# A Nanobody Against Archaeal Elongation Factor 1-beta: An Interface Read by Mutation

A glutamate on an exposed loop, with a lysine and a second glutamate right after it, gives this site its character. It belongs to elongation factor 1-beta from *Methanococcus maripaludis*, and it offers a binder charge and hydrogen bonding beside a strand that is partly greasy. The binder is a nanobody, a single antibody domain that reaches its target mainly through three loops, CDR1, CDR2 and CDR3.

Target sequence: MATVIAKVKVMPTSPEVDKESLKATLKELVENNDAKCRGVSDEPLAFGLYTVFVMVEMEEKEGGMDPIEEAMNALENVESAEVVELSLV

Starting nanobody: EVQLVESGGGLVQPGGSLRLSCAASGFYVSSYFMSWVRQAPGKGLEWVSYIIGSRGRTNYADSVKGRFTISRDNSKNTLYLQMNSLRAEDTASYYCARSLSASLEGAVWGQGTLVTVSS

Predicted starting complex, target first:
């Protein structure tokens, strides 16, 4: 099966969410769900909001990124998490 | 071997409905952007819809919103396009595509299935 790197776009619930704490939480979440976190970055968006991008490496499998994406969306400080791009290794 | 096989096309009257299927092999549909793209006779490719992610996040071209529904059945490794309220301008070959993003970069294509909407 192929190794896939997914770029996940994560929006915090507010500008008040601590950026570095959220990034650390996302890294741990990925690594606790049978995947490797290849990196976490952030970009300013608007009105003090920022976007976090998480690069998730995992083997292609049934269900794909669904478990990780669902777990990210369940986090209290996350407004949304969605896969926006894939790469094959 | 990665393969995509579309089916379900045919002749339908305006206002009618069809359901297209895309059977995938060699990969999991749940792991990629899965898209429908169409090509009207003598025209270029027009993106129709894609599905990705755990919530079945979908997006549609404005021309089909409210009439077409993309879905997938991960256990059958199959992508669907439900087409309702069909119009003459929907006449096209419909292609299933596996892609790495919404932009169809790196897409793998099926052979297409023809939909003809005519009175």
């Amino acid at each position: 099966m192929a190794t896939v790197i997914a770029k996940v776009k994560v929006m915090p619930t507010s500008p008040e969410v601590d950026k570095e704490s959220l990034k650390a939480t996302l890294k741990e979440l990925v690594e606790n769900n049978d995947a490797k976190c290849r990196g976490v970055s952030d970009e300013p968006l608007a009105f003090g909001l920022y976007t976090v991008f998480v690069m998730v490496e995992m083997e292609e499998k049934e269900g794909g990124m669904d478990p990780i994406e669902e777990a990210m969306n369940a986090l209290e400080n996350v407004e949304s998490a969605e896969v926006v791009e894939l790469s094959l290794v | 071997e990665v393969q995509l096989v579309e089916s379900g096309g045919g002749l339908v009257q305006p206002g009618g409905s069809l359901r297209l299927s895309c059977a995938a092999s060699g990969f999991y549909v749940s792991s990629y952007f899965m898209s429908w793209v169409r090509q009207a006779p003598g025209k270029g490719l027009e993106w129709v819809s894609y599905i990705i992610g755990s919530r079945g996040r979908t997006n549609y071209a404005d021309s089909v919103k409210g009439r077409f529904t993309i879905s997938r059945d991960n256990s059958k490794n199959t992508l669907y396009l439900q087409m309702n309220s069909l119009r003459a301008e929907d006449t096209a070959s419909y292609y299933c595509a596996r892609s790495l993003s919404a932009s169809l970069e790196g897409a793998v294509w099926g052979q297409g299935t023809l939909v003809t909407v005519s009175s």

Numbering is sequential along each chain, not an antibody scheme. All structures and binding outcomes here are calculated, not measured.

## The site and the starting contacts

The distinctive glutamate is the target's Glu60, followed by Lys61, Glu62 and the flexible pair Gly63 and Gly64. A helix carrying Met65, Asp66, Glu69 and Asn73 lies on one side, and a strand running from Glu82 to Leu88 lies on another.

In the starting model, the nanobody's CDR1 covers the loop. Its Tyr28 packs on Met1, Glu60, Lys61 and Glu62, while Tyr32 hydrogen-bonds to Glu60 and rests on Leu86 and Leu88. CDR2 faces the helix through Ser54 and the strand through Arg57, which forms a salt bridge with Glu82. In CDR3, Leu100 pairs backbone to backbone with Leu86.

## CDR1 over the glycine pair and Glu60

Round 1 tests S30L, in CDR1. The mutant is predicted to bind about as well as the parent, so the parent stays. Ser30 hydrogen-bonds to the backbone of Gly63 and packs on that glycine; Leu30 keeps only the packing. Leucine's extra nonpolar surface may roughly repay the lost bond.

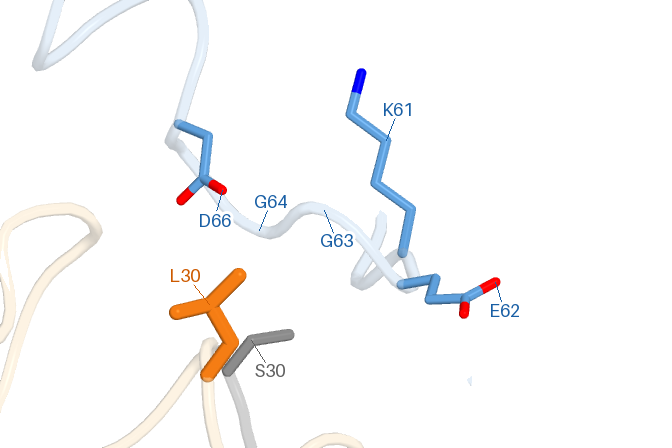
S30L in close-up, with the old side chain in gray, the new one in orange and target residues Lys61, Glu62, Gly63, Gly64 and Asp66 in blue. The close-ups each come from a single predicted structure, whose polar contacts are dashed; the discussion ignores those that don't recur across predictions.

Round 2 tests S30V at the same position. It is a better predicted binder than the parent and becomes the new parent. Val30 also gives up the hydrogen bond to Gly63, and merely grazes the target from Lys61 to Gly64 and at Asp66. That bond therefore looks dispensable, but the contacts don't explain why valine does better than leucine.

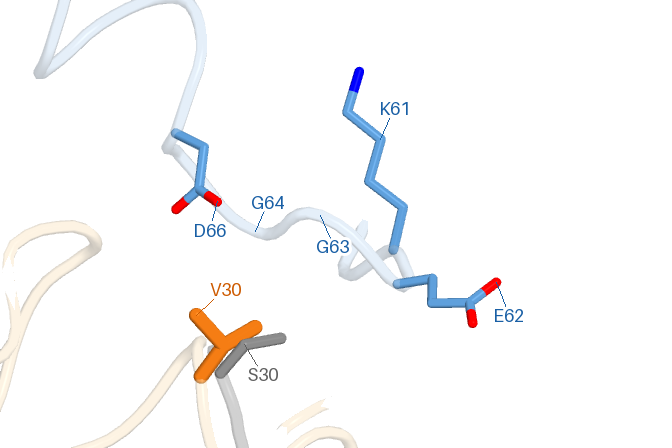
S30V in close-up, with target residues Lys61, Glu62, Gly63, Gly64 and Asp66.

Round 3 turns to the CDR1 tyrosine with Y32L. The modelled interface deteriorates badly, and the mutation is dropped. In the parent, Tyr32 hydrogen-bonds to Glu60 and packs on Glu60, Leu86 and Leu88. The mutant's binding mode can't be modelled reliably, so its contacts can't be read. Leucine is greasy enough for the two leucines but cannot hydrogen-bond to the glutamate, which is a likely part of the cost.

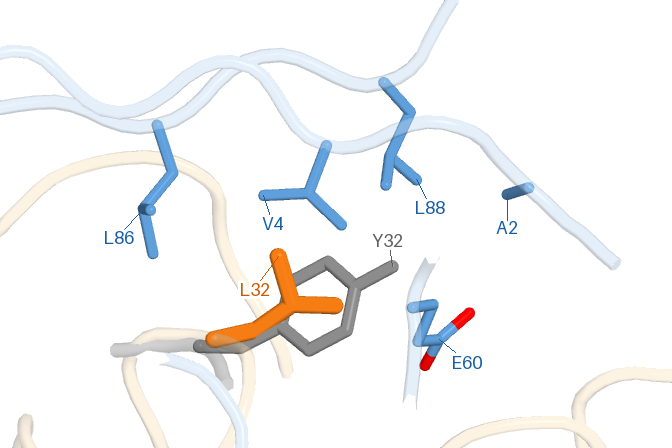
Y32L in close-up, with target residues Ala2, Val4, Glu60, Leu86 and Leu88.

## CDR2 along the acidic helix

Round 4 makes S54T, in CDR2. It is expected to be a weaker binder, and the parent is kept. Ser54 packs on Asp66 and hydrogen-bonds to Glu69 through both backbone and side chain. Thr54 preserves all of this and adds a side-chain hydrogen bond to Asp66. The contacts alone would suggest a gain, so they leave the result unexplained.

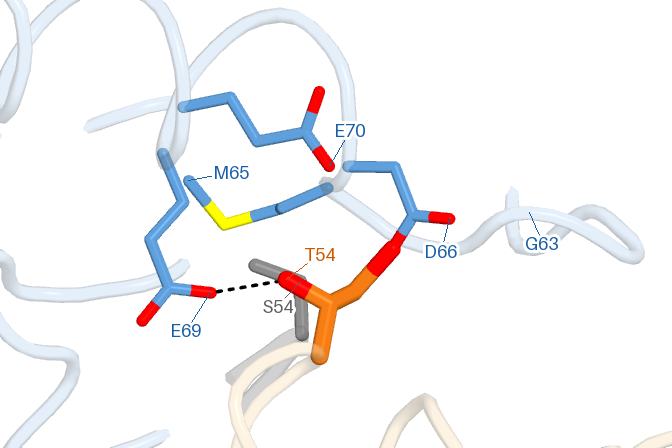
S54T in close-up, with target residues Gly63, Met65, Asp66, Glu69 and Glu70.

Round 5 moves one residue along, to R55T. This is predicted to be severely damaging and goes no further. The parent's Arg55 hydrogen-bonds to Asn73 and packs on it, and no dependable model shows what Thr55 does instead. Threonine is shorter and uncharged, so it probably loses both the reach and the positive charge that suit this acidic helix.

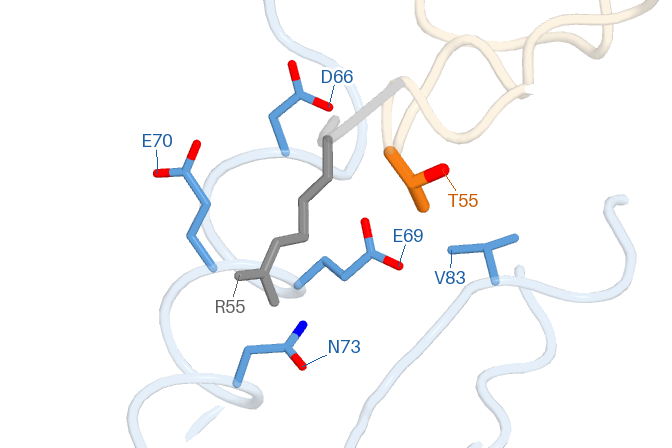
R55T in close-up, with target residues Asp66, Glu69, Glu70, Asn73 and Val83.

Round 6 returns to position 54 with S54K. Computed binding goes down sharply, and the parent stands. A positive charge near Asp66 and Glu69 sounds attractive, yet the model finds no trustworthy arrangement for the mutant. What is clear is that serine's contacts with those two acids are no longer assured; why lysine fails to replace them remains open.

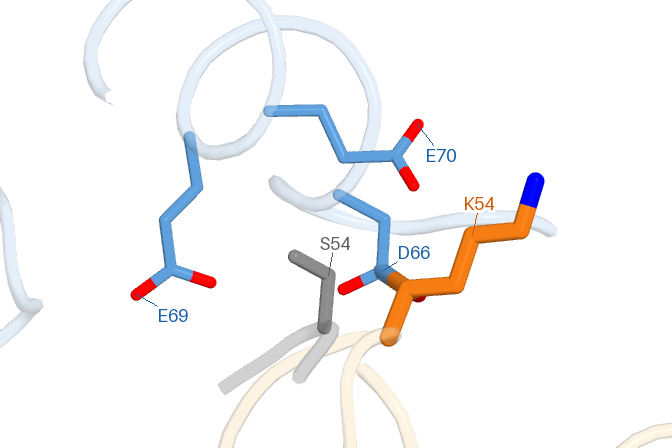
S54K in close-up, with target residues Asp66, Glu69 and Glu70.

Round 7 makes S54N. It is a poorer predicted binder than the parent, and is not carried forward. Asn54 gains side-chain hydrogen bonds to Asp66 and to the backbone of Gly63, Met65 and Asp66, and it packs on Met65. It loses serine's side-chain bond to Glu69, while the neighboring Ile52 stops packing on Val83. Those losses may outweigh the new bonds, though the contacts don't settle it.

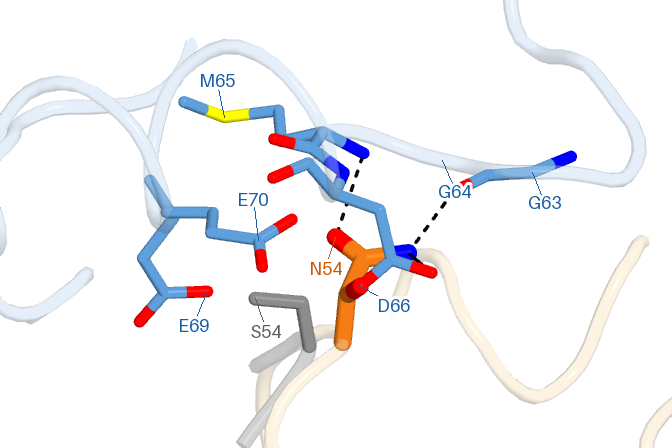
S54N in close-up, with target residues Gly63, Gly64, Met65, Asp66, Glu69 and Glu70.

## Tyr28 on the loop, Leu100 on the strand

Round 8 makes Y28R, in CDR1. The mutant is expected to be a far weaker binder, and the parent remains. Tyr28 lies across Met1, Glu60, Lys61 and Glu62, and its backbone hydrogen-bonds to Glu60. With arginine, the modelled placement is too uncertain to interpret. Arginine could in principle attract the glutamates, but it lacks the aromatic ring, and that loss probably matters more.

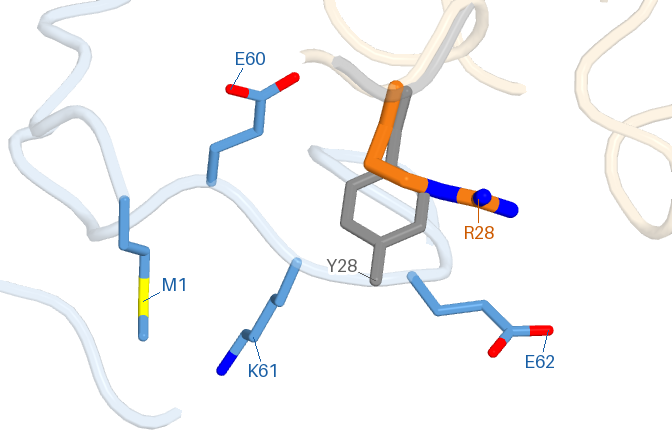
Y28R in close-up, with target residues Met1, Glu60, Lys61 and Glu62.

Round 9 makes L100F, in CDR3. The modelled interface deteriorates, and the parent keeps its leucine. Both residues pair backbone to backbone with Leu86, and both pack on Leu86 and Leu88. Phenylalanine is bulkier and may fit less comfortably, but the unchanged contacts don't show this.

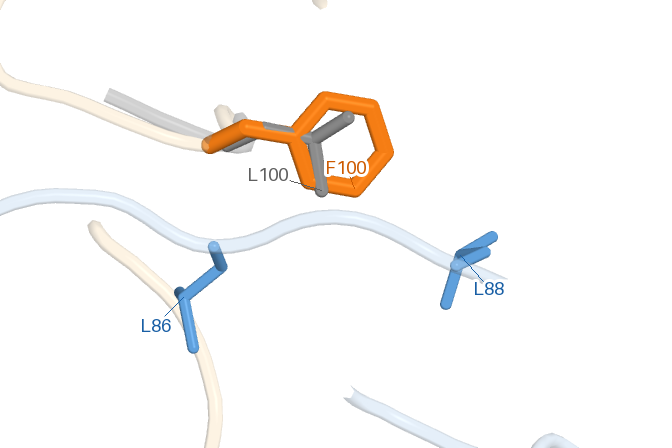
L100F in close-up, with target residues Leu86 and Leu88.

## Ser31 beside Glu60, Ser103 in CDR3

Round 10 makes S31T, in CDR1. Computed binding goes up, and the mutant becomes the parent. Ser31 packs on Glu60; Thr31 does so too, and also reaches Val4. Threonine's additional methyl group plausibly suits that nonpolar neighbor.

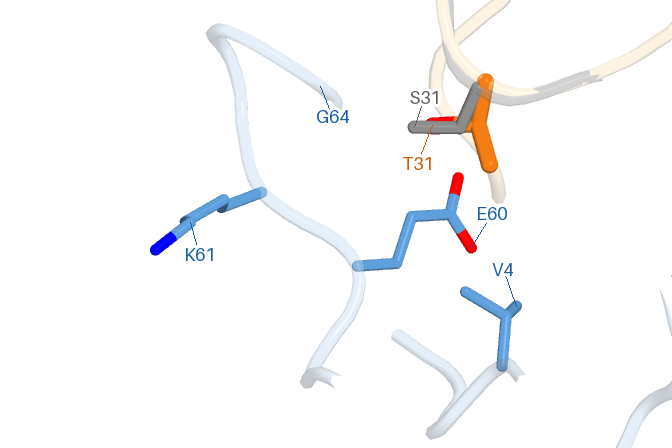
S31T in close-up, with target residues Val4, Glu60, Lys61 and Gly64.

Round 11 makes S103D, in CDR3. The mutation is predicted to be advantageous and is carried forward. Neither Ser103 nor Asp103 holds a steady contact with the target. The one change noted is that the nanobody's Glu105 now sits near the target's Glu85, a pairing of like charges that should not help. The gain has no explanation in the contacts.

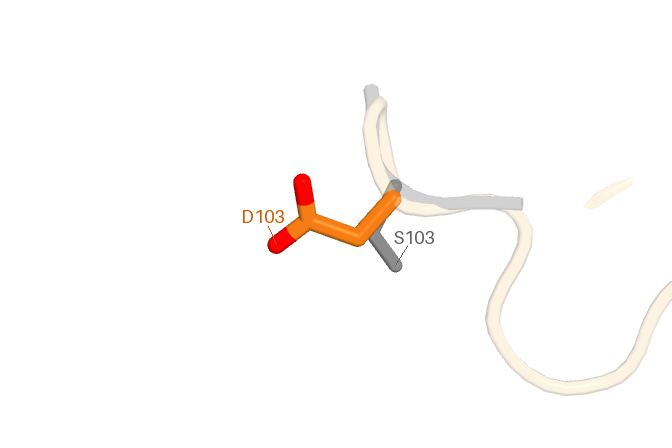
S103D in close-up, with no target residue near enough to be drawn.

## Tyr28 on the loop, Ser54 on the helix

Round 12 makes Y28N. It is predicted to be severely damaging, and the parent is retained. Here the model is informative: Asn28 keeps the backbone hydrogen bond to Glu60 but loses all the packing on Met1, Glu60, Lys61 and Glu62. The backbone bond is evidently not enough, and the broad aromatic side chain seems to be what counts.

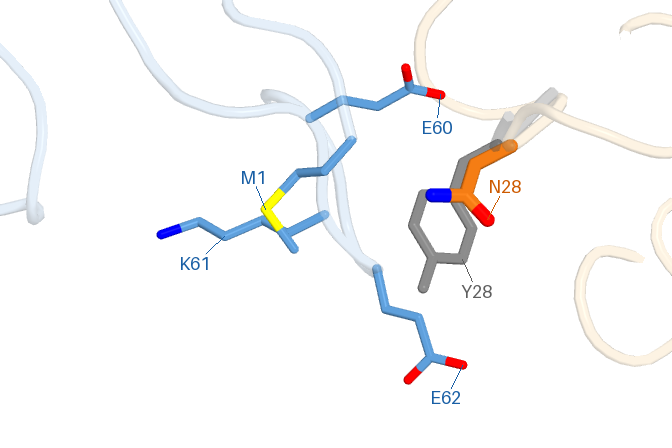
Y28N in close-up, with target residues Met1, Glu60, Lys61 and Glu62.

Round 13 makes S54N, now in a parent that carries Thr31 and Asp103. This time it is a better predicted binder, and it becomes the parent. Asn54 gives up serine's side-chain bonds to Glu69 and Glu70 for bonds to the backbone of Gly63, Met65 and Asp66. It also packs on Met65, and Arg55 now packs on Glu69. Asparagine's polar side chain suits this exposed backbone, but its value appears to depend on the background. Whether Thr31, Asp103 or both make the difference is not isolated.

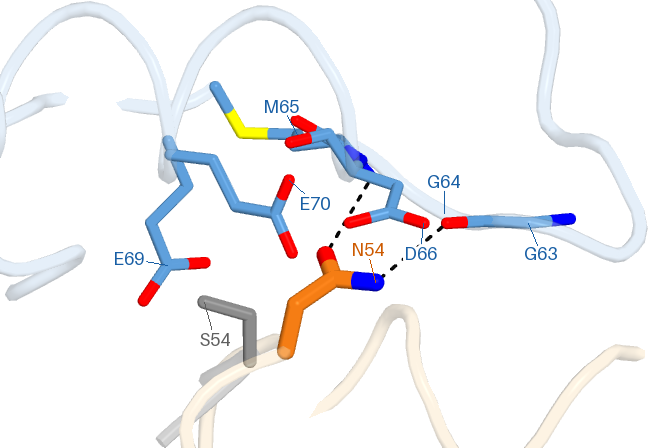
S54N in close-up, in the later parent, with target residues Gly63, Gly64, Met65, Asp66, Glu69 and Glu70.

## Tyr32, Gly26 and Tyr28 in CDR1

Round 14 makes Y32F. It is expected to be a weaker binder, so tyrosine stays. Phe32 still packs on Glu60, Leu86 and Leu88; what disappears is the hydrogen bond to Glu60. As the two side chains differ only by a hydroxyl group, that bond is the likely source of the loss.

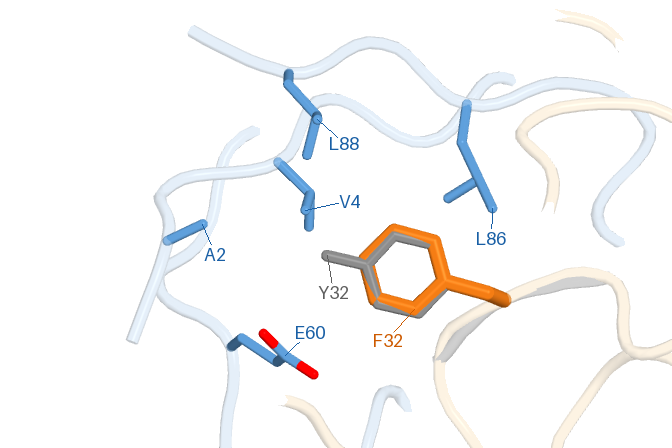
Y32F in close-up, with target residues Ala2, Val4, Glu60, Leu86 and Leu88.

Round 15 makes G26I, at the start of CDR1. Computed binding falls steeply, and the parent is unchanged. Gly26 only brushes Met1, and Ile26 has no lasting contact at all, so the interface itself explains little. A bulky side chain in place of glycine may disturb the loop.

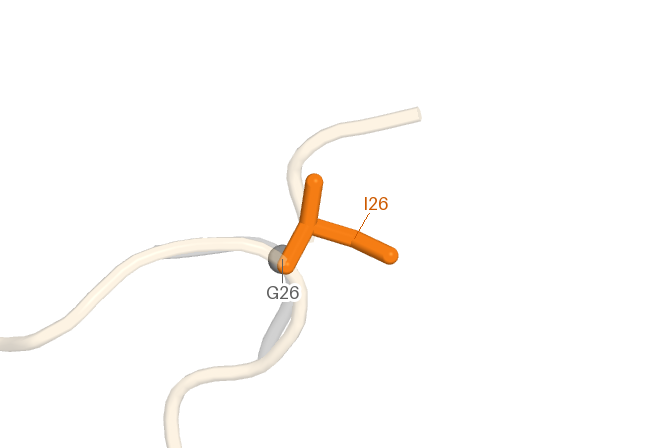
G26I in close-up, with no target residue near enough to be drawn.

Round 16 makes Y28D. The modelled interface deteriorates greatly, and the parent keeps Tyr28. No reliable position emerges for Asp28. It lacks the aromatic ring, as arginine and asparagine do, and it brings a negative charge towards Glu60 and Glu62.

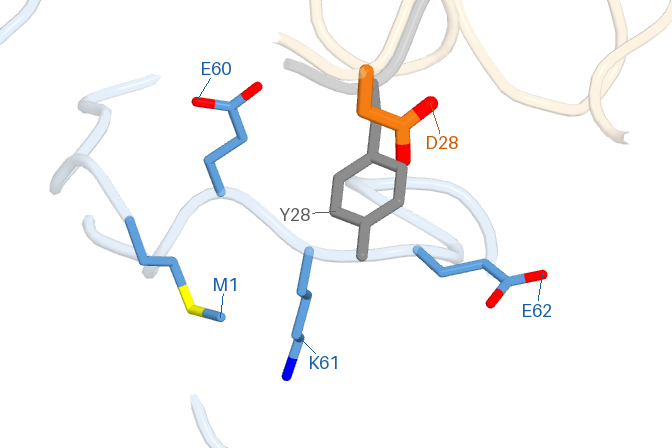
Y28D in close-up, with target residues Met1, Glu60, Lys61 and Glu62.

## The best design

The best design is the parent from round 13, which carries S30V, S31T, S54N and S103D. It is predicted to bind far better than the starting nanobody.

Best design: EVQLVESGGGLVQPGGSLRLSCAASGFYVVTYFMSWVRQAPGKGLEWVSYIIGNRGRTNYADSVKGRFTISRDNSKNTLYLQMNSLRAEDTASYYCARSLSADLEGAVWGQGTLVTVSS

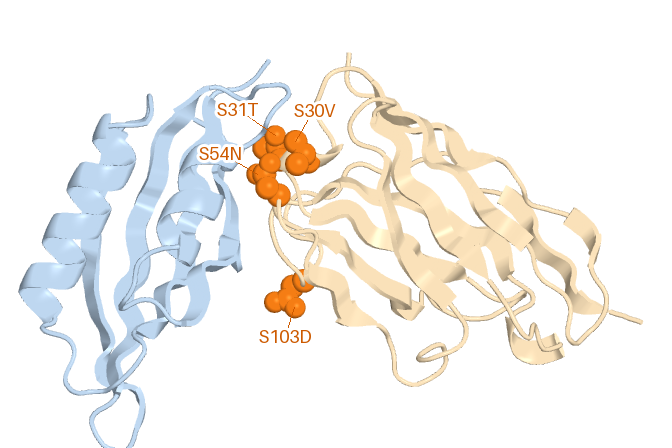
The whole complex, with the target in pale blue, the nanobody in pale orange and the side chains that differ from the start as orange spheres.

## What this target wants from a binder

The predictions favor an aromatic clamp on the Glu60 loop. Position 28 wants tyrosine, since arginine, asparagine and aspartate all cost a great deal. Position 32 also wants tyrosine, which combines packing on Leu86 and Leu88 with a hydrogen bond to Glu60; phenylalanine supplies only the first.

Around that clamp, small nonpolar additions can help. Threonine at 31 is favored over serine, and valine at 30 over serine, though leucine there brings no gain. Leucine at 100 suits the strand better than phenylalanine.

Facing the helix, arginine at 55 is favored over threonine. Position 54 rewards asparagine only in the later background, while threonine and lysine score poorly in the earlier one, so charge matching alone is a poor guide. Arg57, with its salt bridge to Glu82, looks well suited but is untested.

The predictions advise against losing the ring at 28, losing the hydroxyl at 32 or adding bulk at Gly26. Aspartate at 103 is favored for reasons the contacts don't reveal, so it is a result to note rather than a rule to apply elsewhere.